Client: What is the target?

Consultant: A PAAR domain-containing protein from Pseudomonas, possibly just one domain of it.

Client: Here are the sequences.

Target: MTLANTSTRFYNNEVSPERLQELNKPCFSEEQINTFDAEAAELIRRNQAEQQENPAIAIRLFASEGSQSKRGGVITQGTSSLTITLPSGEALAIARIGDPVEYPDGSIAYIETGAGDAFSNLALVGSRLDNGDEIINSRQNIGHINLRKHSPPASDFLPAKKAEQ

Starting minibinder: MKEELIEDFRIALAERYGPDENPGFVKVYEDDGEVRLSFDPSRPPPNASPEEFLVSIVTEFAKLLAQ

Modelled complex:
Amino acid sequence: MTLANTSTRFYNNEVSPERLQELNKPCFSEEQINTFDAEAAELIRRNQAEQQENPAIAIRLFASEGSQSKRGGVITQGTSSLTITLPSGEALAIARIGDPVEYPDGSIAYIETGAGDAFSNLALVGSRLDNGDEIINSRQNIGHINLRKHSPPASDFLPAKKAEQ
Amino acid sequence: MKEELIEDFRIALAERYGPDENPGFVKVYEDDGEVRLSFDPSRPPPNASPEEFLVSIVTEFAKLLAQ
Repeated sequence: MTLANTSTRFYNNEVSPERLQELNKPCFSEEQINTFDAEAAELIRRNQAEQQENPAIAIRLFASEGSQSKRGGVITQGTSSLTITLPSGEALAIARIGDPVEYPDGSIAYIETGAGDAFSNLALVGSRLDNGDEIINSRQNIGHINLRKHSPPASDFLPAKKAEQ
Repeated sequence: MKEELIEDFRIALAERYGPDENPGFVKVYEDDGEVRLSFDPSRPPPNASPEEFLVSIVTEFAKLLAQ
């Protein structure tokens, strides 16, 4: 059974309802908001109300060195300046468009989509490779982009749906 | 306690970037006993490159966790 294990946990695009609930909680309570001056308090209330009307419904983890692709590749080198430190103390470089993915047979593909120019083309779970493969997980679970219900992503953010074959 | 660390980080963000920006472009929250950082692609910070902003936030986050 474990030999055929294709754990969906490995595909980090799925976020639990519990995690979404925590992500969507307002950052400040009414008590905290009342410690700001009136203009700031009004801005916070408006922003938090807008977020309640437009909640996050998905996440996309930053892809790191060690992220795996669907066809068995591994990101071998992250060239961005962003590093995320795991609880173990290990520092992982976050990858970007153009970074290599190496397969067991020694062939190499390159990351061709990511978070878009607004996020310096950093790689994500869901990034497509130039051979049609896809990054499916990340070694880090600390940093991510959120996708909100009513905010379509930019045209250079990941394929919105799987592409035609 | 992770709640105190999260509150401190939220206050630090509000002081550095303004209270409106904290609930919008960077959210810090707890999930499964760990602290997470969420970035909203529709609300990039003004006057900073996206990568420099991300590095700054992650660095500040790492400092708070080390306390």

Where is the site?

Consultant: The binder's second strand pairs with the target strand around His144. Its second helix covers target Phe62, Leu82 and Phe119, while its first strand and loops meet the target's helices. All structures and binding outcomes here come from computation, not measurement.

Client: Would a candidate with the swaps Y29L and F39Y bind better or worse?

Consultant: Far worse, by prediction. Binder Tyr29 hydrogen-bonds to target Arg19 and His144, and Phe39 lies against target Phe62 and Phe119. Leucine cannot make those bonds, and tyrosine may bury a hydroxyl, but with no reliable pose, neither can be singled out.

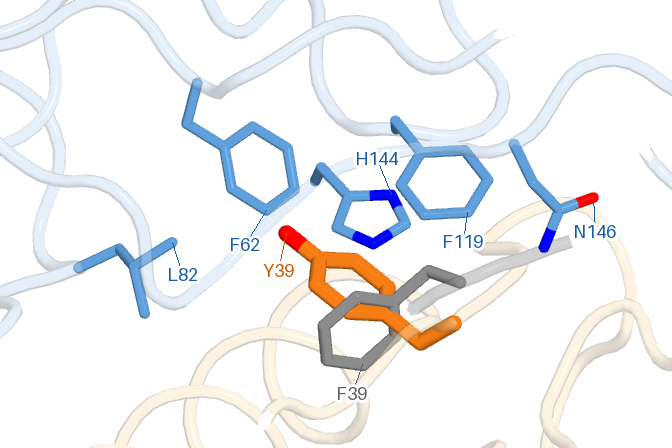
F39Y overlaid on the earlier pose near target Phe62 and Phe119, with the old side chain gray, the new orange and target residues blue. Here and below, any dashes link polar atoms that lie close in one sampled model; only those that persist from model to model count as bonds in the text.

Client: If the binder carried K27S and S38E, would binding get stronger?

Consultant: No, it is predicted to weaken greatly. Binder Lys27 bonds to the target backbone at Leu23 and Lys25, probably beyond serine's reach, and Ser38 bonds to target Asn146. The candidate's placement is too uncertain to show new contacts.

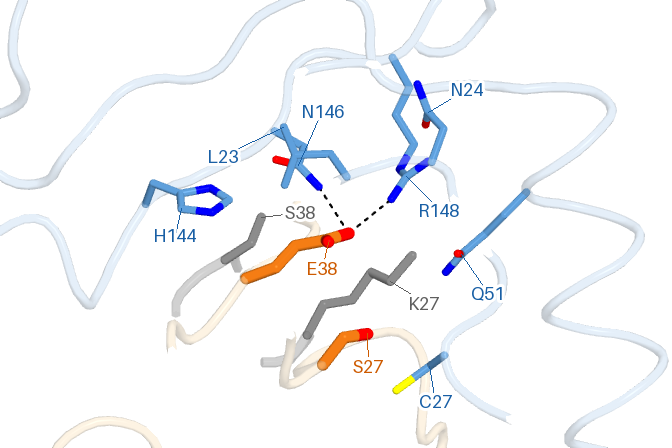
K27S and S38E near target Leu23, His144 and Asn146.

Client: Compared with the incumbent, does S38E alone improve binding?

Consultant: No, predicted binding declines. Glutamate keeps the bond to target Asn146 and adds a salt bridge to Arg148, but binder Phe39 loses a backbone bond to Asn146. The longer side chain may disturb the paired strands. The milder drop suggests K27S added to the previous loss.

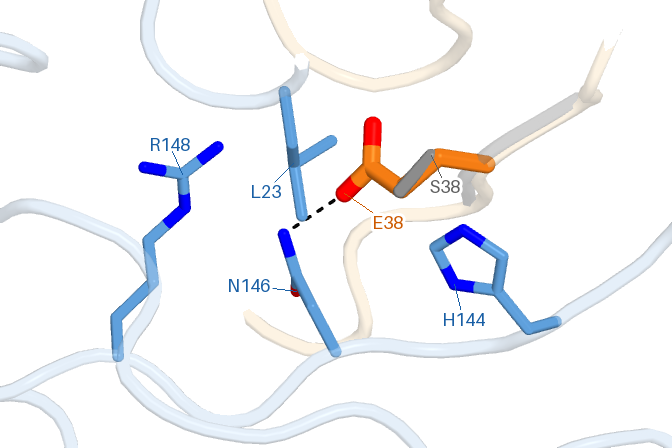
S38E with target His144, Asn146 and Arg148.

Client: Do R43Y and V55A improve affinity?

Consultant: No, computed affinity is steady. Binder Arg43, in a loop, only grazes the target, whereas tyrosine rests on target Asn47 and bonds to Gln51. Ala55, like valine, touches target Leu82. Opposing effects could be cancelling.

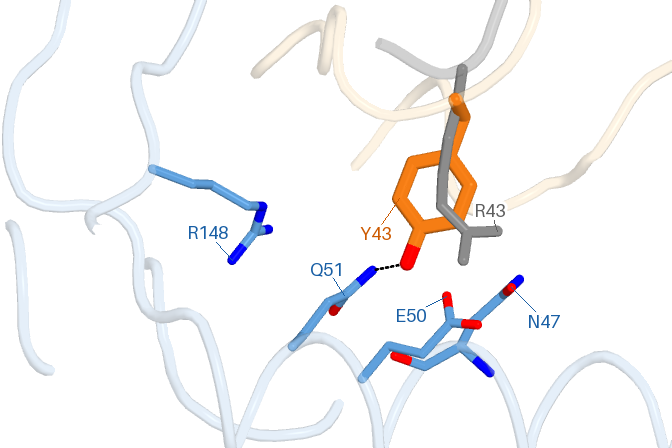
R43Y with target Asn47, Glu50 and Gln51.

Client: Is N22D with P23Q worth ordering?

Consultant: It is predicted to bind about the same. Binder loop position 22 has little target contact either way. Gln23 replaces proline's backbone bond to target Gln51 with a bond to Asn47, plausibly an even trade.

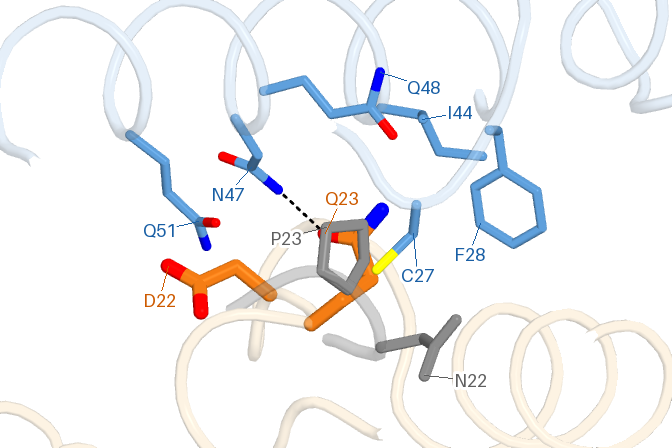
N22D and P23Q near target Cys27, Asn47 and Gln51.

Client: Would L54I strengthen binding?

Consultant: No, modelled binding stays about level. From the binder's second helix, isoleucine covers target Phe62, Leu82 and Phe119 as leucine does, so either seems to suit this oily patch.

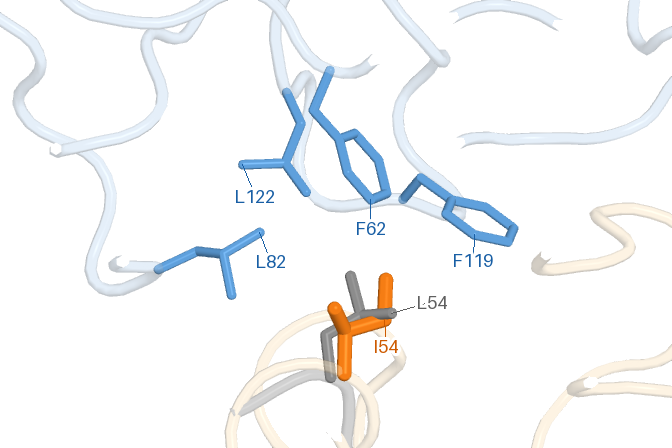
L54I against target Phe62, Leu82 and Phe119.

Client: Does L37A beat the incumbent?

Consultant: No, predicted binding declines. Both residues make the backbone bonds from the binder's second strand to target Ile142 and His144, so those contacts don't explain it. Leucine's bulk may help support the strand.

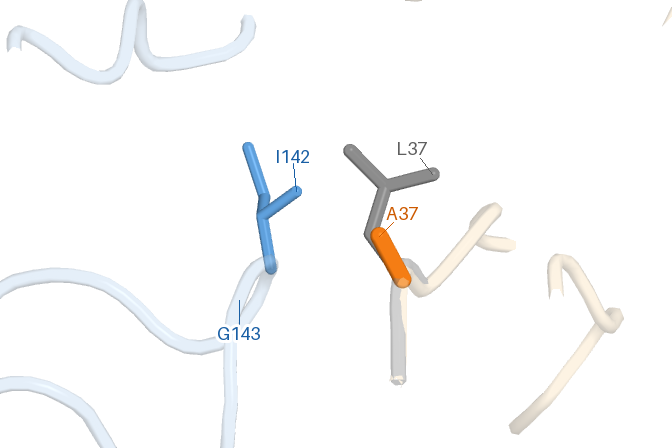
L37A beside target Ile142 and Gly143.

Client: Does S42N raise affinity?

Consultant: No, expected affinity holds steady. Binder Ser42 just brushes target Arg148. Asparagine reaches the backbone of target Ser151, but a loop hydrogen bond competing with water may be worth little.

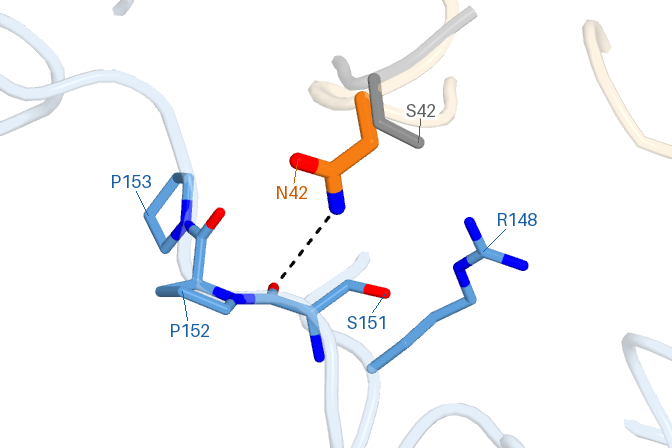
S42N near target Arg148 and Ser151.

Client: Should I expect better or worse from R43Y alone?

Consultant: Better; predicted binding improves, and this candidate becomes the incumbent. Where arginine hardly engages, tyrosine lies on target Asn47 and bonds to Glu50 and Gln51. Its ring and hydroxyl seem to suit this polar helix face, and a positive charge near target Arg148 disappears. V55A probably masked the gain earlier by offering target Leu82 less surface.

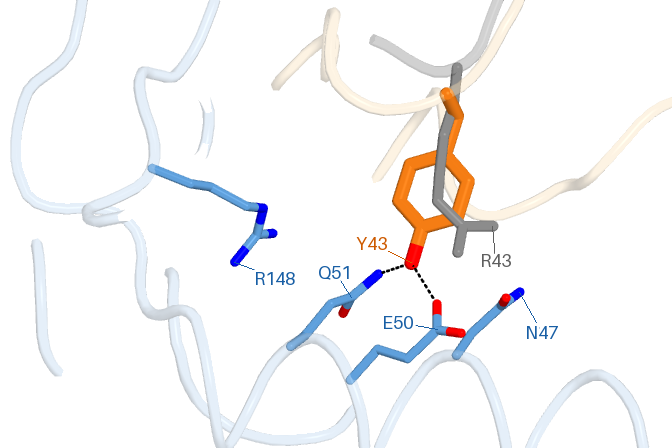
R43Y among target Asn47, Glu50, Gln51 and Arg148.

Client: Would adding P23D and R36I make binding stronger?

Consultant: No, it weakens in the prediction. Binder position 23 moves from target Leu43 to Cys27 and bonds to Gln51 through its backbone. On the second strand, Ile36 touches target Ile142 but gives up arginine's contact with Arg19 and bond to the Asn141 backbone. Either swap could be responsible.

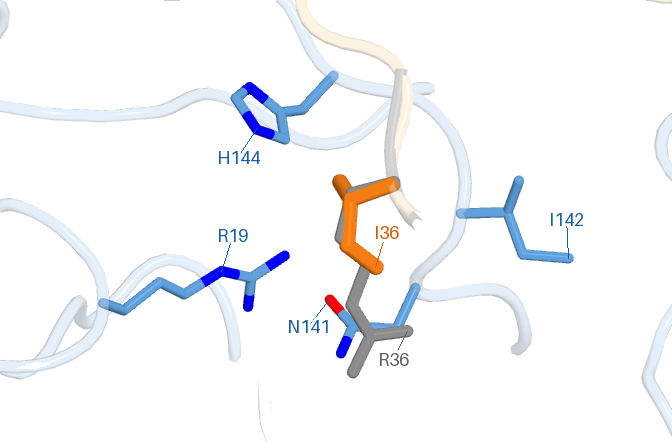
R36I near target Arg19, Asn141 and Ile142.

Client: How do E51Y and L54M compare with the incumbent?

Consultant: Predicted binding improves, and both are carried forward. Binder Tyr51 forfeits glutamate's salt bridge to target Arg96, but still bonds to Ser81, adds a bond to the Leu82 backbone, and lies against Leu82, Phe119, Ser120 and Leu122. Met54 settles on target Phe62, Leu82 and Phe119, a patch leucine only skims in the outgoing incumbent. Fuller hydrophobic burial is the likely reason, though the credit cannot be divided.

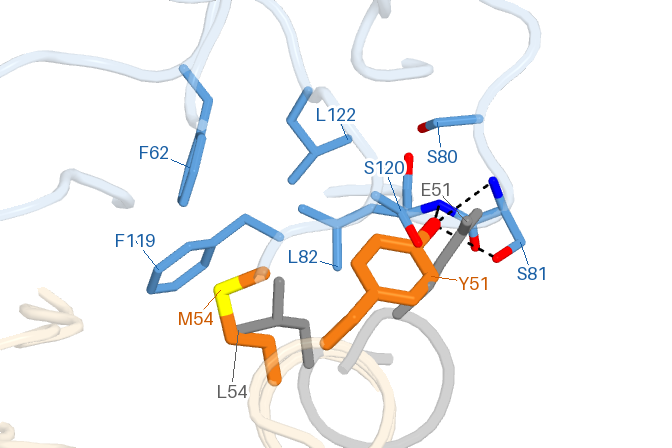
E51Y and L54M against target Phe62, Ser81, Leu82, Phe119 and Leu122.

Client: Does P23D by itself improve affinity?

Consultant: No, computed affinity drops. Aspartate keeps the backbone bond to target Gln51 and adds contact with Cys27, while binder Tyr43 loses a bond to target Asn54. The cause is unclear. Since the candidate with glutamine here holds level, aspartate's charge may matter more than losing proline.

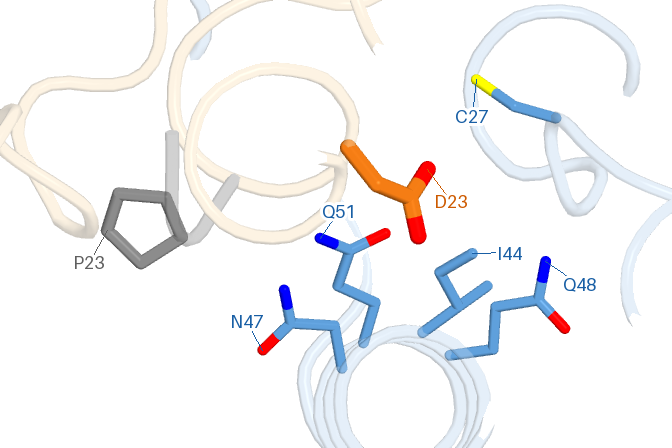
P23D, with the old binder overlaid on the new pose, near target Cys27 and Gln51.

Client: Would R36I on its own be a better or worse order?

Consultant: Worse; predicted binding falls. Isoleucine loses the bond to the target's Asn141 backbone and scarcely reaches Arg19. Arginine's length and hydrogen bonding apparently outweigh sitting near another positive charge.

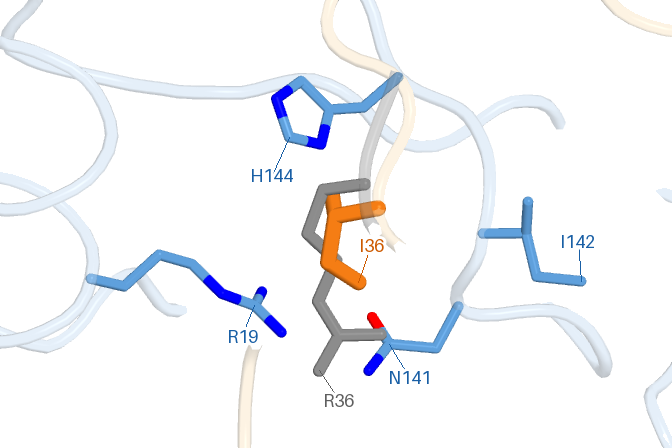
R36I with target Arg19, Asn141, Ile142 and His144.

Client: If the binder carried L37N and Y51D, would it hold tighter?

Consultant: No, modelled binding weakens sharply. Binder Asn37 keeps the strand pairing but loses leucine's side-chain contact with target Ile142. Asp51 retains only target Ser120, abandoning Ser81, Leu82, Phe119 and Leu122. Both put polar groups where hydrophobic surface was buried, so both may contribute.

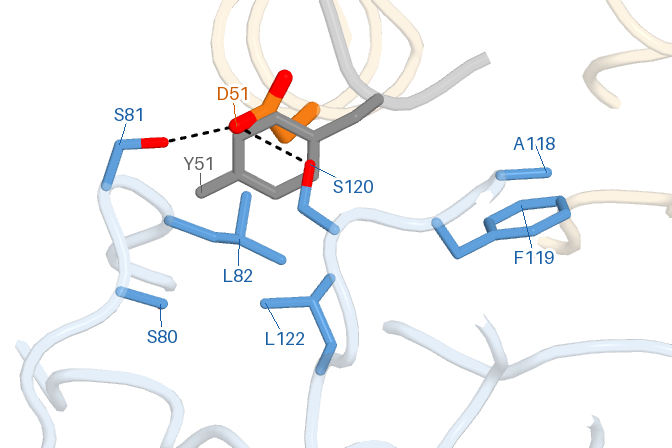
Y51D near target Leu82, Phe119, Ser120 and Leu122.

Client: Are A14L and S42D an advance on the incumbent?

Consultant: No, predicted binding is on a par. In the binder's first helix, Leu14 adds target Phe36 to alanine's contact with Phe28. Asp42 keeps serine's bond to target Ser151 and touches Arg148. Losses elsewhere, including binder Asp40's bond to target Asn146, may offset these additions.

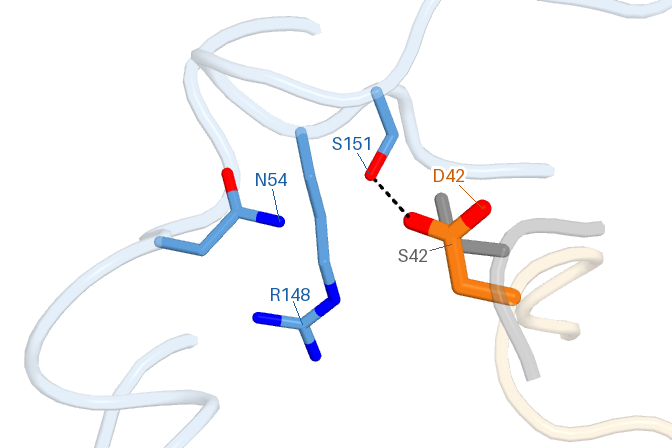
S42D with target Asn54, Arg148 and Ser151.

Client: Does L37I help affinity?

Consultant: No, expected affinity is about unchanged. Isoleucine preserves both the strand pairing and the contact with target Ile142. Given the alanine and asparagine candidates, this position seems to need hydrophobic bulk more than one exact shape.

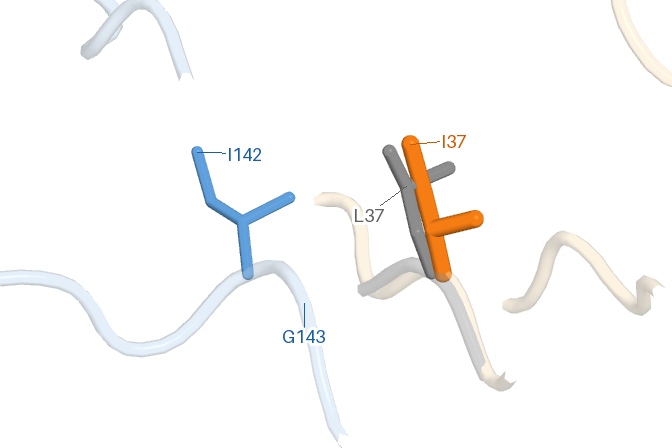
L37I beside target Ile142 and Gly143.

Client: Would I get better or worse binding with P19E?

Consultant: Worse, according to the prediction. Binder Pro19, in a loop, nestles against target Ala40, Leu43 and Ile44, while glutamate merely grazes Leu43. A charged side chain probably suits that nonpolar helix face poorly.

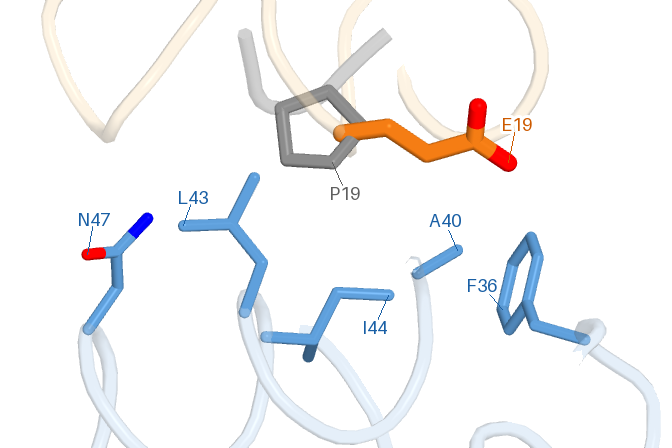
P19E near target Ala40, Leu43 and Ile44.

Client: Which design is best overall?

Consultant: The one carrying R43Y, E51Y and L54M. It is predicted to bind far better than the start, with a confidently modelled interface.

Final sequence: MKEELIEDFRIALAERYGPDENPGFVKVYEDDGEVRLSFDPSYPPPNASPYEFMVSIVTEFAKLLAQ

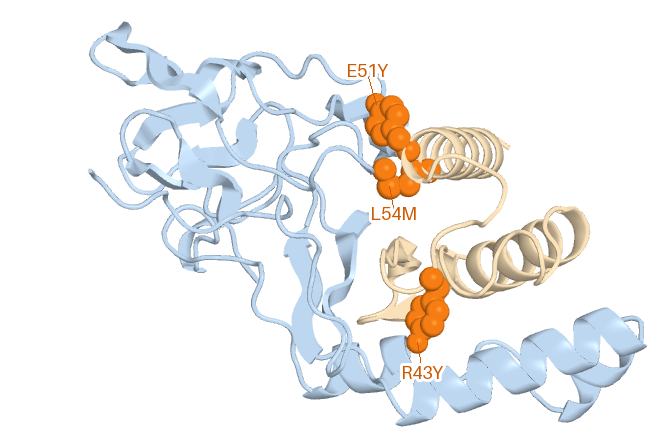
The final complex, with the target pale blue, the binder pale orange and the changed side chains as orange spheres.

Client: What does this target want from a binder?

Consultant: The predictions favor a strand that pairs through binder positions 37 and 39 with target Ile142, His144 and Asn146, with leucine or isoleucine at 37, a small serine at 38 and arginine at 36. They favor covering the hydrophobic patch around target Leu82 and Phe119 with binder Tyr51 and Met54, supported by Val55. Against the target's helices, they favor binder Tyr43 on the polar face and Pro19 on the nonpolar one. Binder Lys27, Tyr29 and Phe39 look worth keeping, though each is changed only in a paired swap.

They disfavor acidic residues at binder positions 19, 23 and 38, shrinking 37, and making 37 and 51 small and polar together. Extra contacts alone, as at position 42, need not improve predicted binding.